A binder at this site has to cover exposed hydrophobic side chains while living with the charged groups and open backbone around them, which are costly to strip of water unless they find new partners. The target is a CENP-V/GFA domain-containing protein from leotiomyceta, possibly a single domain of it, and the binder is a 118-residue nanobody. Nothing here is measured: the structures and binding outcomes are all computed predictions.

Target sequence: MSSGSCWCGNIKYEFDGDSKHVILCHCLTCQKISGATNTANIPVARDKLTVTSGSPKSHTEKHEDGFNLTKFFCGDCGTTLYKQADADMFATVSLVQAGTLDGPAKDKISQPSAELNVKVRQPWLAEVGAAAQKQGFV

Starting nanobody: EVQLVESGGGLVQPGRSLTLSCAASGFLSDISTIGWYRQAPGKQRELVAAIVYGLIISADSVKGRFTISRDNAKNSIYLQMNSLRPEDTALYYCAAGLNRGGELYIYWGQGTQVTVSS

A model of the two together, with the target as the first chain:
Amino acid sequence: MSSGSCWCGNIKYEFDGDSKHVILCHCLTCQKISGATNTANIPVARDKLTVTSGSPKSHTEKHEDGFNLTKFFCGDCGTTLYKQADADMFATVSLVQAGTLDGPAKDKISQPSAELNVKVRQPWLAEVGAAAQKQGFV
Amino acid sequence: EVQLVESGGGLVQPGRSLTLSCAASGFLSDISTIGWYRQAPGKQRELVAAIVYGLIISADSVKGRFTISRDNAKNSIYLQMNSLRPEDTALYYCAAGLNRGGELYIYWGQGTQVTVSS
């Protein structure tokens, strides 16, 4: 059981599973959502992720890759906790934002297995080890 | 162009097993997200199982009975279906996600029919 929260602590979540599949995404949408150069994403089956405290707000926009993306965030502090894409098989998971993990789960974050949208990766960022380098969302 | 071709469907008795195969014409190792869907007559197409960035997902209705797998060397995706029930009768589709022209594109096979009846 892994858990996480927003910056102010009002929203808390839990999920059943491990964090073995970490994906970095450099896309322009992830840059805007995070205010950083990329996001670290942990795919979690949607039925395995439970919000245990508070109620996140959501915002949906069309991603530059052509699908709709919804971010779920704390209305008080603005922290994005997870994202959901509406494209077929991707609609089976939530993309948990690794930086919002708490406790033991935070210490178990694996090295990313893939980097997405690498053509817009900042030039001063190196490739992560053996991670697959993808030009787009897949 | 990626093409997906399903095979292995047929008529089987309840309680039996089938293995569905999906042959991809491109390099499967370049595809990070794959799945099996099914559509019964008069119903909406529904997810059966998927591999999404390495995470294996199964619908509750098939959990413990169906297993998705892939063999990158054979460029193939499989669905092992055990303990088949009449309600598993459907047209089964293989699907894969690819980047095409800077956008996400989902490729679909034509489907293979599975009929479970006495």

Residues are numbered sequentially along each chain, not by an antibody scheme. Each round modifies the reference, the best design so far, which at first is the starting nanobody.

In round 1, making I57M+L98K would probably compromise binding. In CDR2, methionine 57 lies against target A45, T92 and V93, just as isoleucine does, and CDR3 position 98 only grazes target V138 either way. The losses are elsewhere: binder V52, A95 and L104 come away from target V93, M89 and F67, respectively. That suggests a shift in seating, which neither change can be blamed for alone.

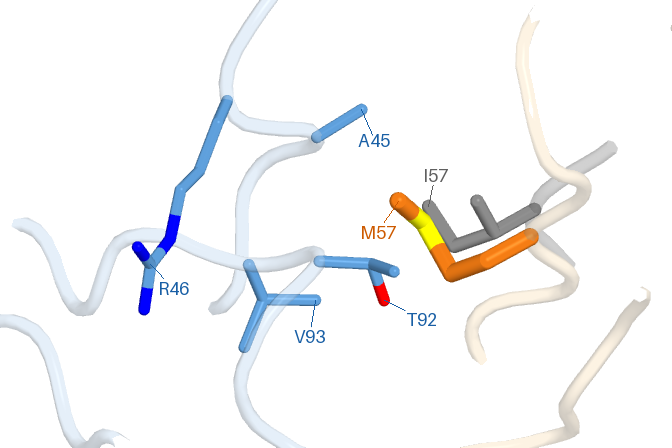
I57M beside target A45, T92 and V93, with the old side chain gray, the new one orange and target residues blue. Here and below, any dashes link polar atoms that lie close in one sampled model; the discussion ignores those that don't recur across predictions.

With I57V in round 2, the binder likely ranks alongside the reference, which stays. The shorter valine keeps target T92 but lets go of A45 and V93, so the extra reach of isoleucine appears to be worth little.

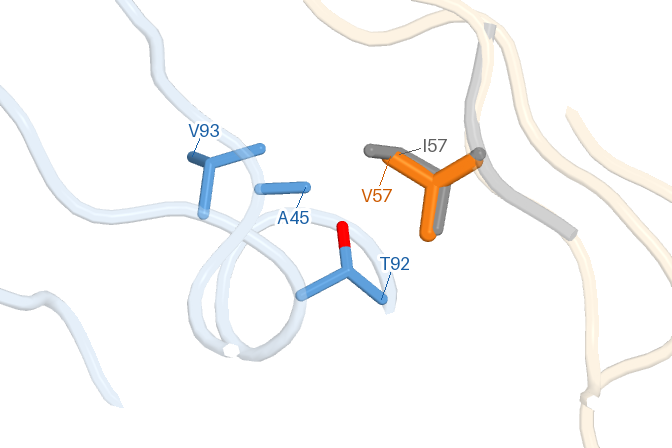
I57V with target A45, T92 and V93.

After D30N+L55W in round 3, the nanobody is expected to bind far more loosely. In the reference, the backbone of D30 in CDR1 hydrogen-bonds to target K134, and L55 in CDR2 rests on target P43 and V44. The variant cannot be placed reliably. An indole too bulky for the leucine's space is plausible, but so is a cost of removing negative charge near the lysine.

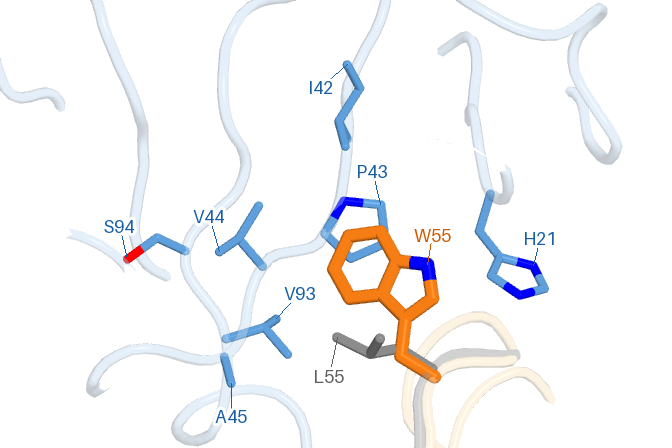
L55W laid onto the earlier design's pose, near target H21, P43, V44 and V93.

In round 4, T33W is predicted to be very harmful to binding. The CDR1 threonine sits against target M89 and F90, whereas the tryptophan variant has no dependable binding mode. I infer that this spot, hydrophobic as it is, lacks room for a large ring.

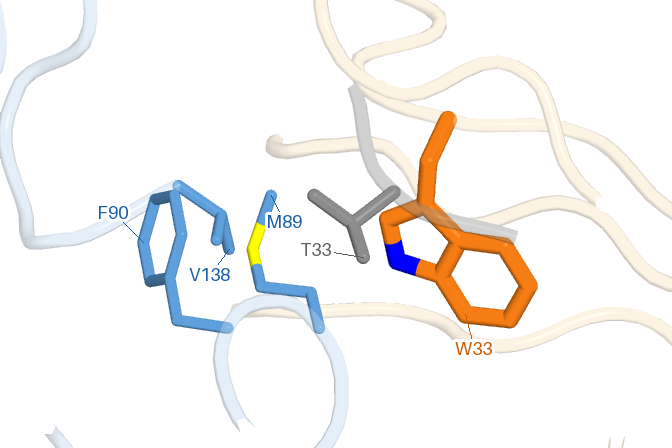
T33W with target M89, F90 and V138.

In the V52I+E103R variant of round 5, modelled recognition is poorer than in the reference. CDR2 position 52 keeps target M89 and F90 but loses V93. In CDR3, arginine 103 brushes target D65, as glutamate does, and also G66. Binder Y53 gains target A114, while binder I57 and A95 lose target T92 and M89. The added methyl at 52 may disturb a close fit, though its effect is not isolated.

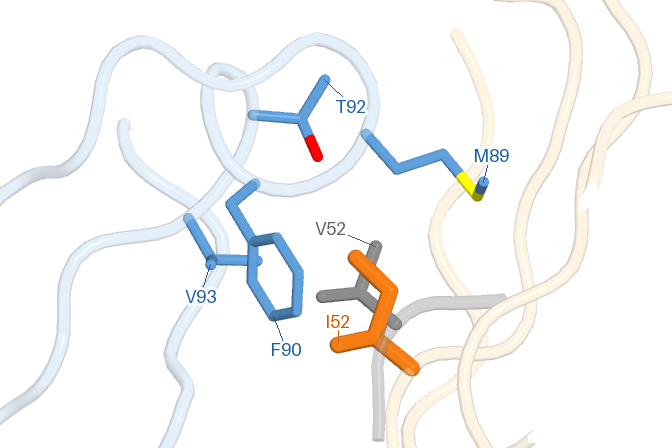
V52I with target M89, F90, T92 and V93.

For V52A in round 6, the calculation suggests much poorer binding. Valine bridges target M89, F90 and V93, and with alanine no convincing complex emerges. Trimming it probably leaves a hydrophobic gap; together with round 5, this hints that the space is about valine-sized.

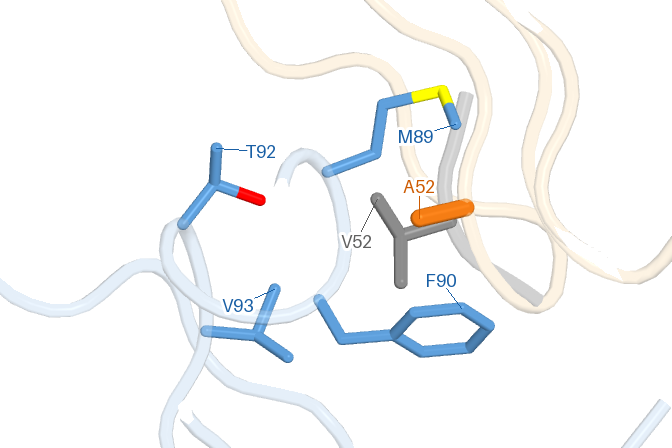
V52A laid onto the earlier design's pose, with target M89, F90 and V93.

Making A95G+L104I in round 7 would probably compromise binding severely. Both positions are in CDR3, where A95 touches target M89 and L104 nestles among target F67, F90, F137 and V138. The variant's placement is too uncertain to read. Glycine could loosen the loop's base, or the β-branched isoleucine could fit the aromatic cluster badly.

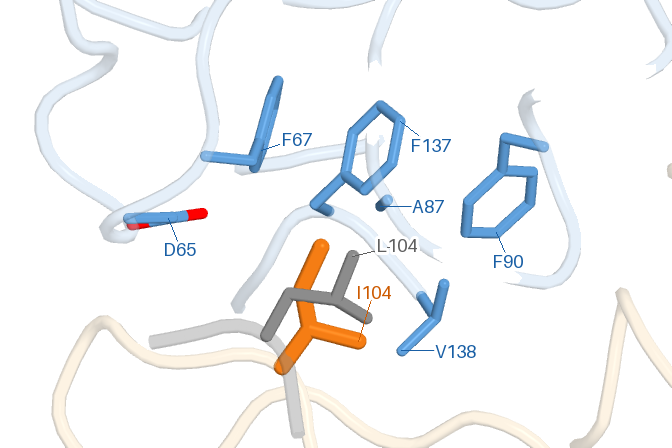
L104I among target F67, F90, F137 and V138.

With T33Y+G102K in round 8, the binder likely ranks below the reference. Tyrosine 33 keeps target M89 but loses F90, while CDR3 position 102 goes from skimming target D65 to skimming D65 and K119. Target M89 gains binder L104 but loses packing from binder Y37 and V52, along with the Y37 hydrogen bond to its backbone. This fits crowding by a ring at 33, although the lysine may contribute.

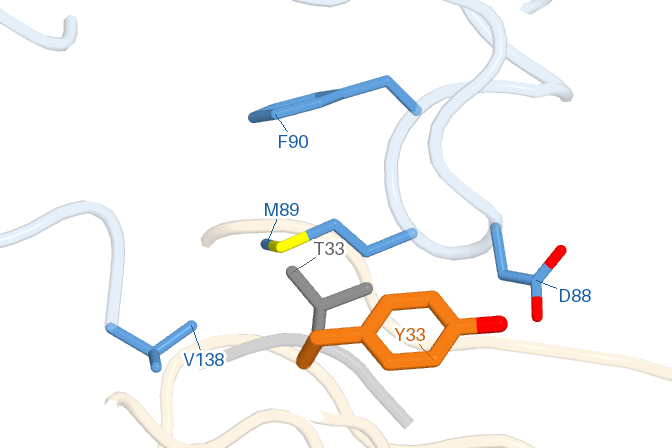
T33Y with target D88, M89, F90 and V138.

After N99Q+E103Q in round 9, the nanobody is expected to bind about as before, and neither change is kept. In CDR3, asparagine 99 lies on target G136 and V138; the longer glutamine gives up V138 but hydrogen-bonds to target D65 and the F137 backbone. Position 103 stays marginal to target D65. Binder Y37 loses its bond to the target M89 backbone and binder A95 its contact with that residue, perhaps cancelling the gains.

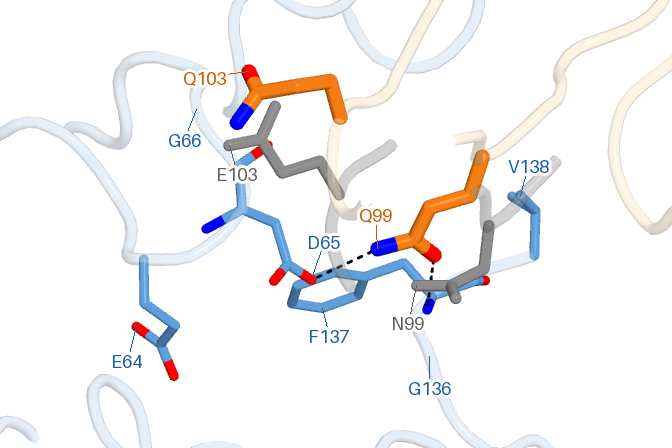
N99Q+E103Q with target D65, G136, F137 and V138.

In round 10, I31Y is predicted to benefit binding, and the variant becomes the reference. The CDR1 isoleucine has no steady partner, whereas tyrosine lies against target S113, A114 and A132 and hydrogen-bonds to S113. A ring tipped with a hydroxyl seems well suited to these small residues, extending the interface without sacrificing existing contacts.

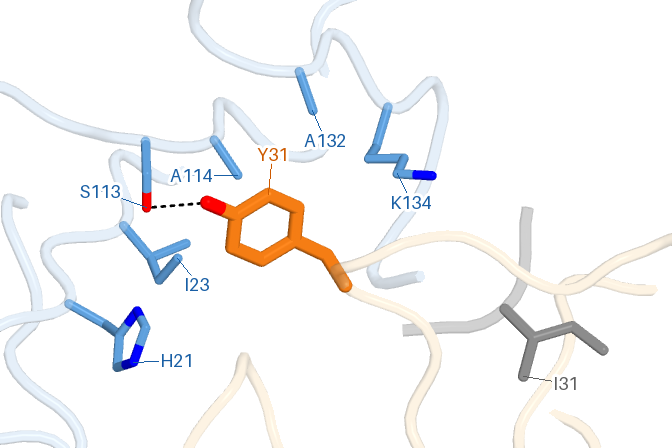
I31Y, with the old binder laid onto the new pose, near target S113, A114 and A132.

In the I57V+E103R variant of round 11, computed recognition about equals that of the reference, which stays. Valine 57 holds target A45 and T92 but drops V93. Binder E103 rests against target D65 in this reference, while arginine merely skirts target E64, D65 and G66. No salt bridge forms, which may be why a positive charge beside this acidic loop brings nothing.

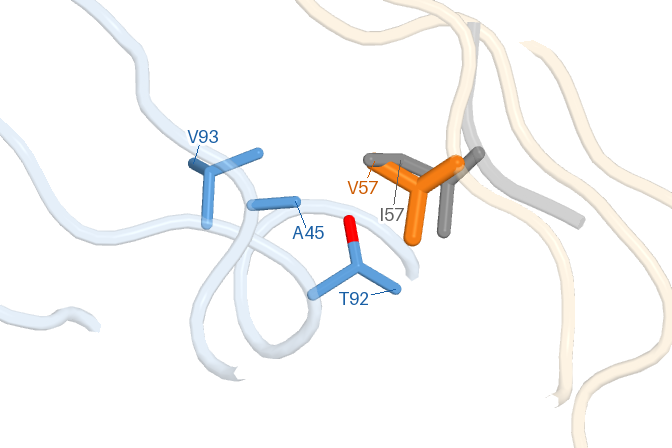
I57V beside target A45, T92 and V93.

For G35R+A95E in round 12, the calculation suggests far poorer binding. In the reference, G35 in CDR1 just reaches target M89 and binder A95 sits against it; the variant yields no trustworthy arrangement. Two long, charged side chains beside that methionine probably bring both crowding and a desolvation cost, in unknown shares.

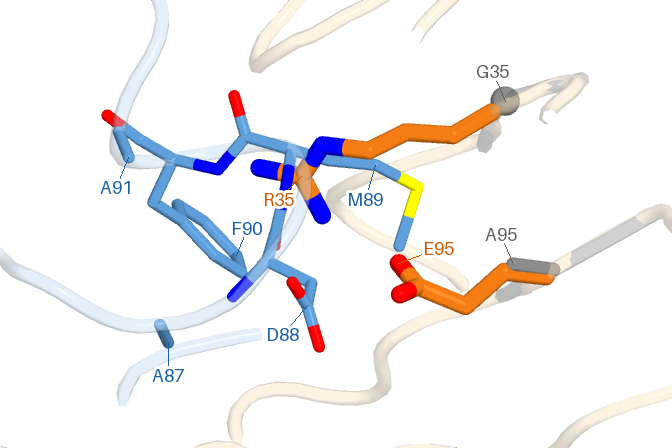
G35R+A95E laid onto the earlier design's pose, near target D88, M89 and F90.

Making T33P+I57V in round 13 would probably improve binding, and both changes join Y31 in the reference. Proline 33 covers target M89 and F90 as threonine does, and valine 57 keeps target A45 and T92 without V93. Binder Y31 gains target K134, while binder Y53 loses target L95 and binder L104 its backbone hydrogen bond to target D65. The contacts do not readily explain the gain. Since I57V looks neutral in earlier rounds, I suspect proline, which is compact, has no hydroxyl to bury and may stiffen CDR1.

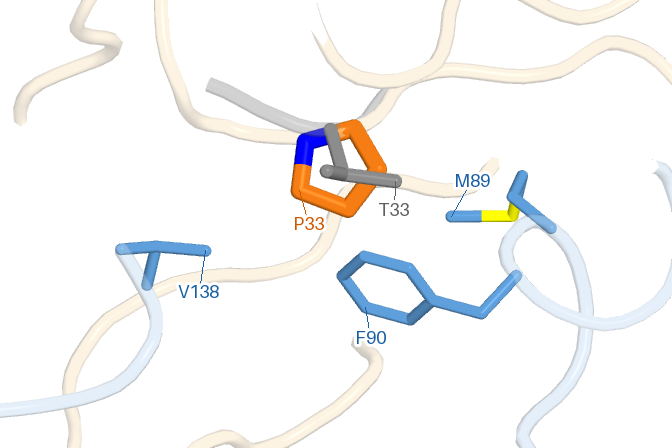
T33P with target M89, F90 and V138.

With I34F+Y53S in round 14, the binder likely ranks far below the reference. CDR1 position 34 hardly meets target M89 in either form. Y53 in CDR2, however, spans target I23, P43, F90 and L116 and hydrogen-bonds to the F137 backbone, and serine retains only P43. Binder I106 also loses target M89, though binder L104 regains its backbone bond to target D65. The missing ring is the likelier cause, but phenylalanine could also disturb the nanobody's fold.

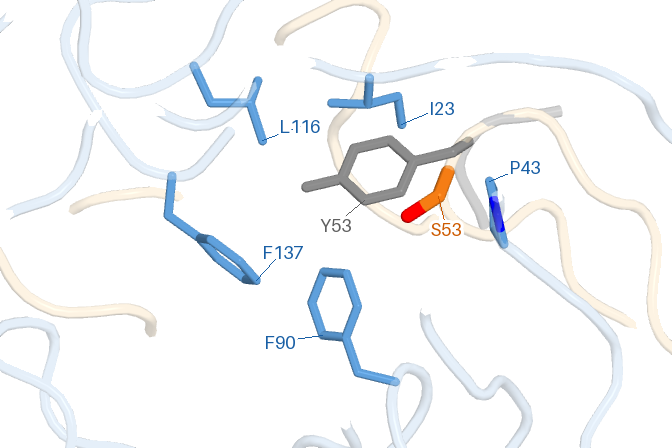
Y53S with target I23, P43, F90, L116 and F137.

After G97E+N99Q in round 15, the nanobody is predicted to bind tighter, and both changes are kept. Glycine 97 in CDR3 scarcely reaches target M89 and V138; glutamate lies against target D88 and F90 and hydrogen-bonds to the M89 backbone, despite the like charge of D88. Position 99 trades a glancing contact with target V138 for hydrogen bonds to D65 and the F137 backbone. Binder S29, Y31 and L104 pick up target K134, V138 and F67, respectively. Binder Y37 loses its bond to the target M89 backbone, and binder L47 and A95 leave target T92 and M89. Glutamate may replace the backbone bond that also goes missing in round 9, but it is never tested alone.

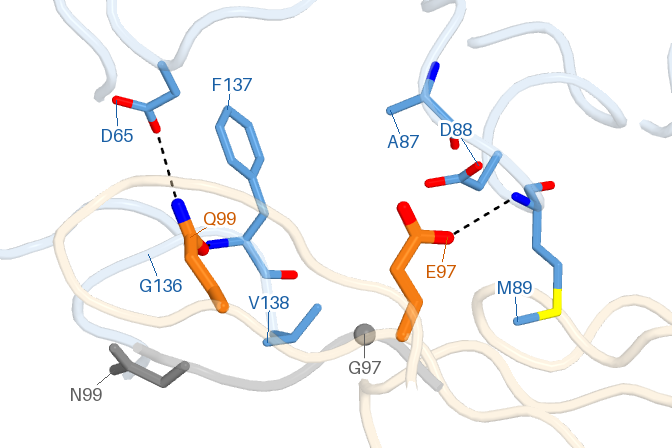
G97E+N99Q with target D65, D88, M89 and F137.

The best design overall carries I31Y+T33P+I57V+G97E+N99Q. It is predicted to bind far better than the start, with a confidently modelled interface.

Final nanobody: EVQLVESGGGLVQPGRSLTLSCAASGFLSDYSPIGWYRQAPGKQRELVAAIVYGLIVSADSVKGRFTISRDNAKNSIYLQMNSLRPEDTALYYCAAELQRGGELYIYWGQGTQVTVSS

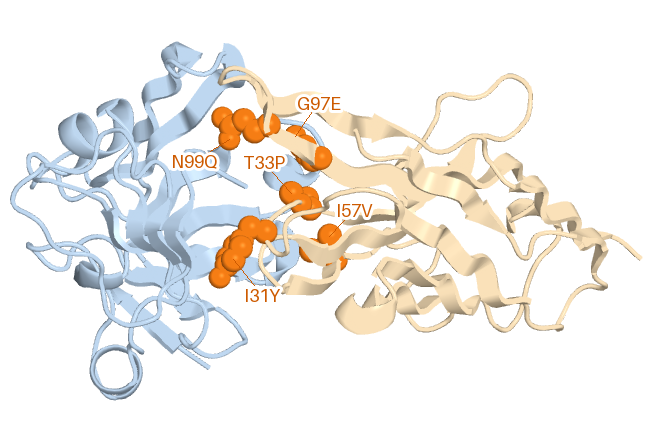
The whole final complex, with the target pale blue, the binder pale orange and side chains that differ from the start as orange spheres.

The predictions favor a close-fitting, largely hydrophobic collar around target M89 and F90. On the binder, that means a compact residue such as proline at 33, valine at 52, tyrosine at 53 and leucine at 104, supported by Y37 and I106. Binder L55 covers target P43 and V44, while either valine or isoleucine serves at 57. Around this core, the favored polar groups reach the target's backbone: tyrosine at 31 for target S113, and glutamate at 97 together with glutamine at 99 for target M89 and F137, the glutamine also engaging target D65.

The predictions argue most directly against tryptophan at binder position 33 and alanine at 52. On the weaker evidence of paired changes, they also discourage tyrosine at 33, added bulk at 52 or 55, losing the ring at 53, isoleucine at 104 with glycine at 95, and long charged side chains at 35 and 95.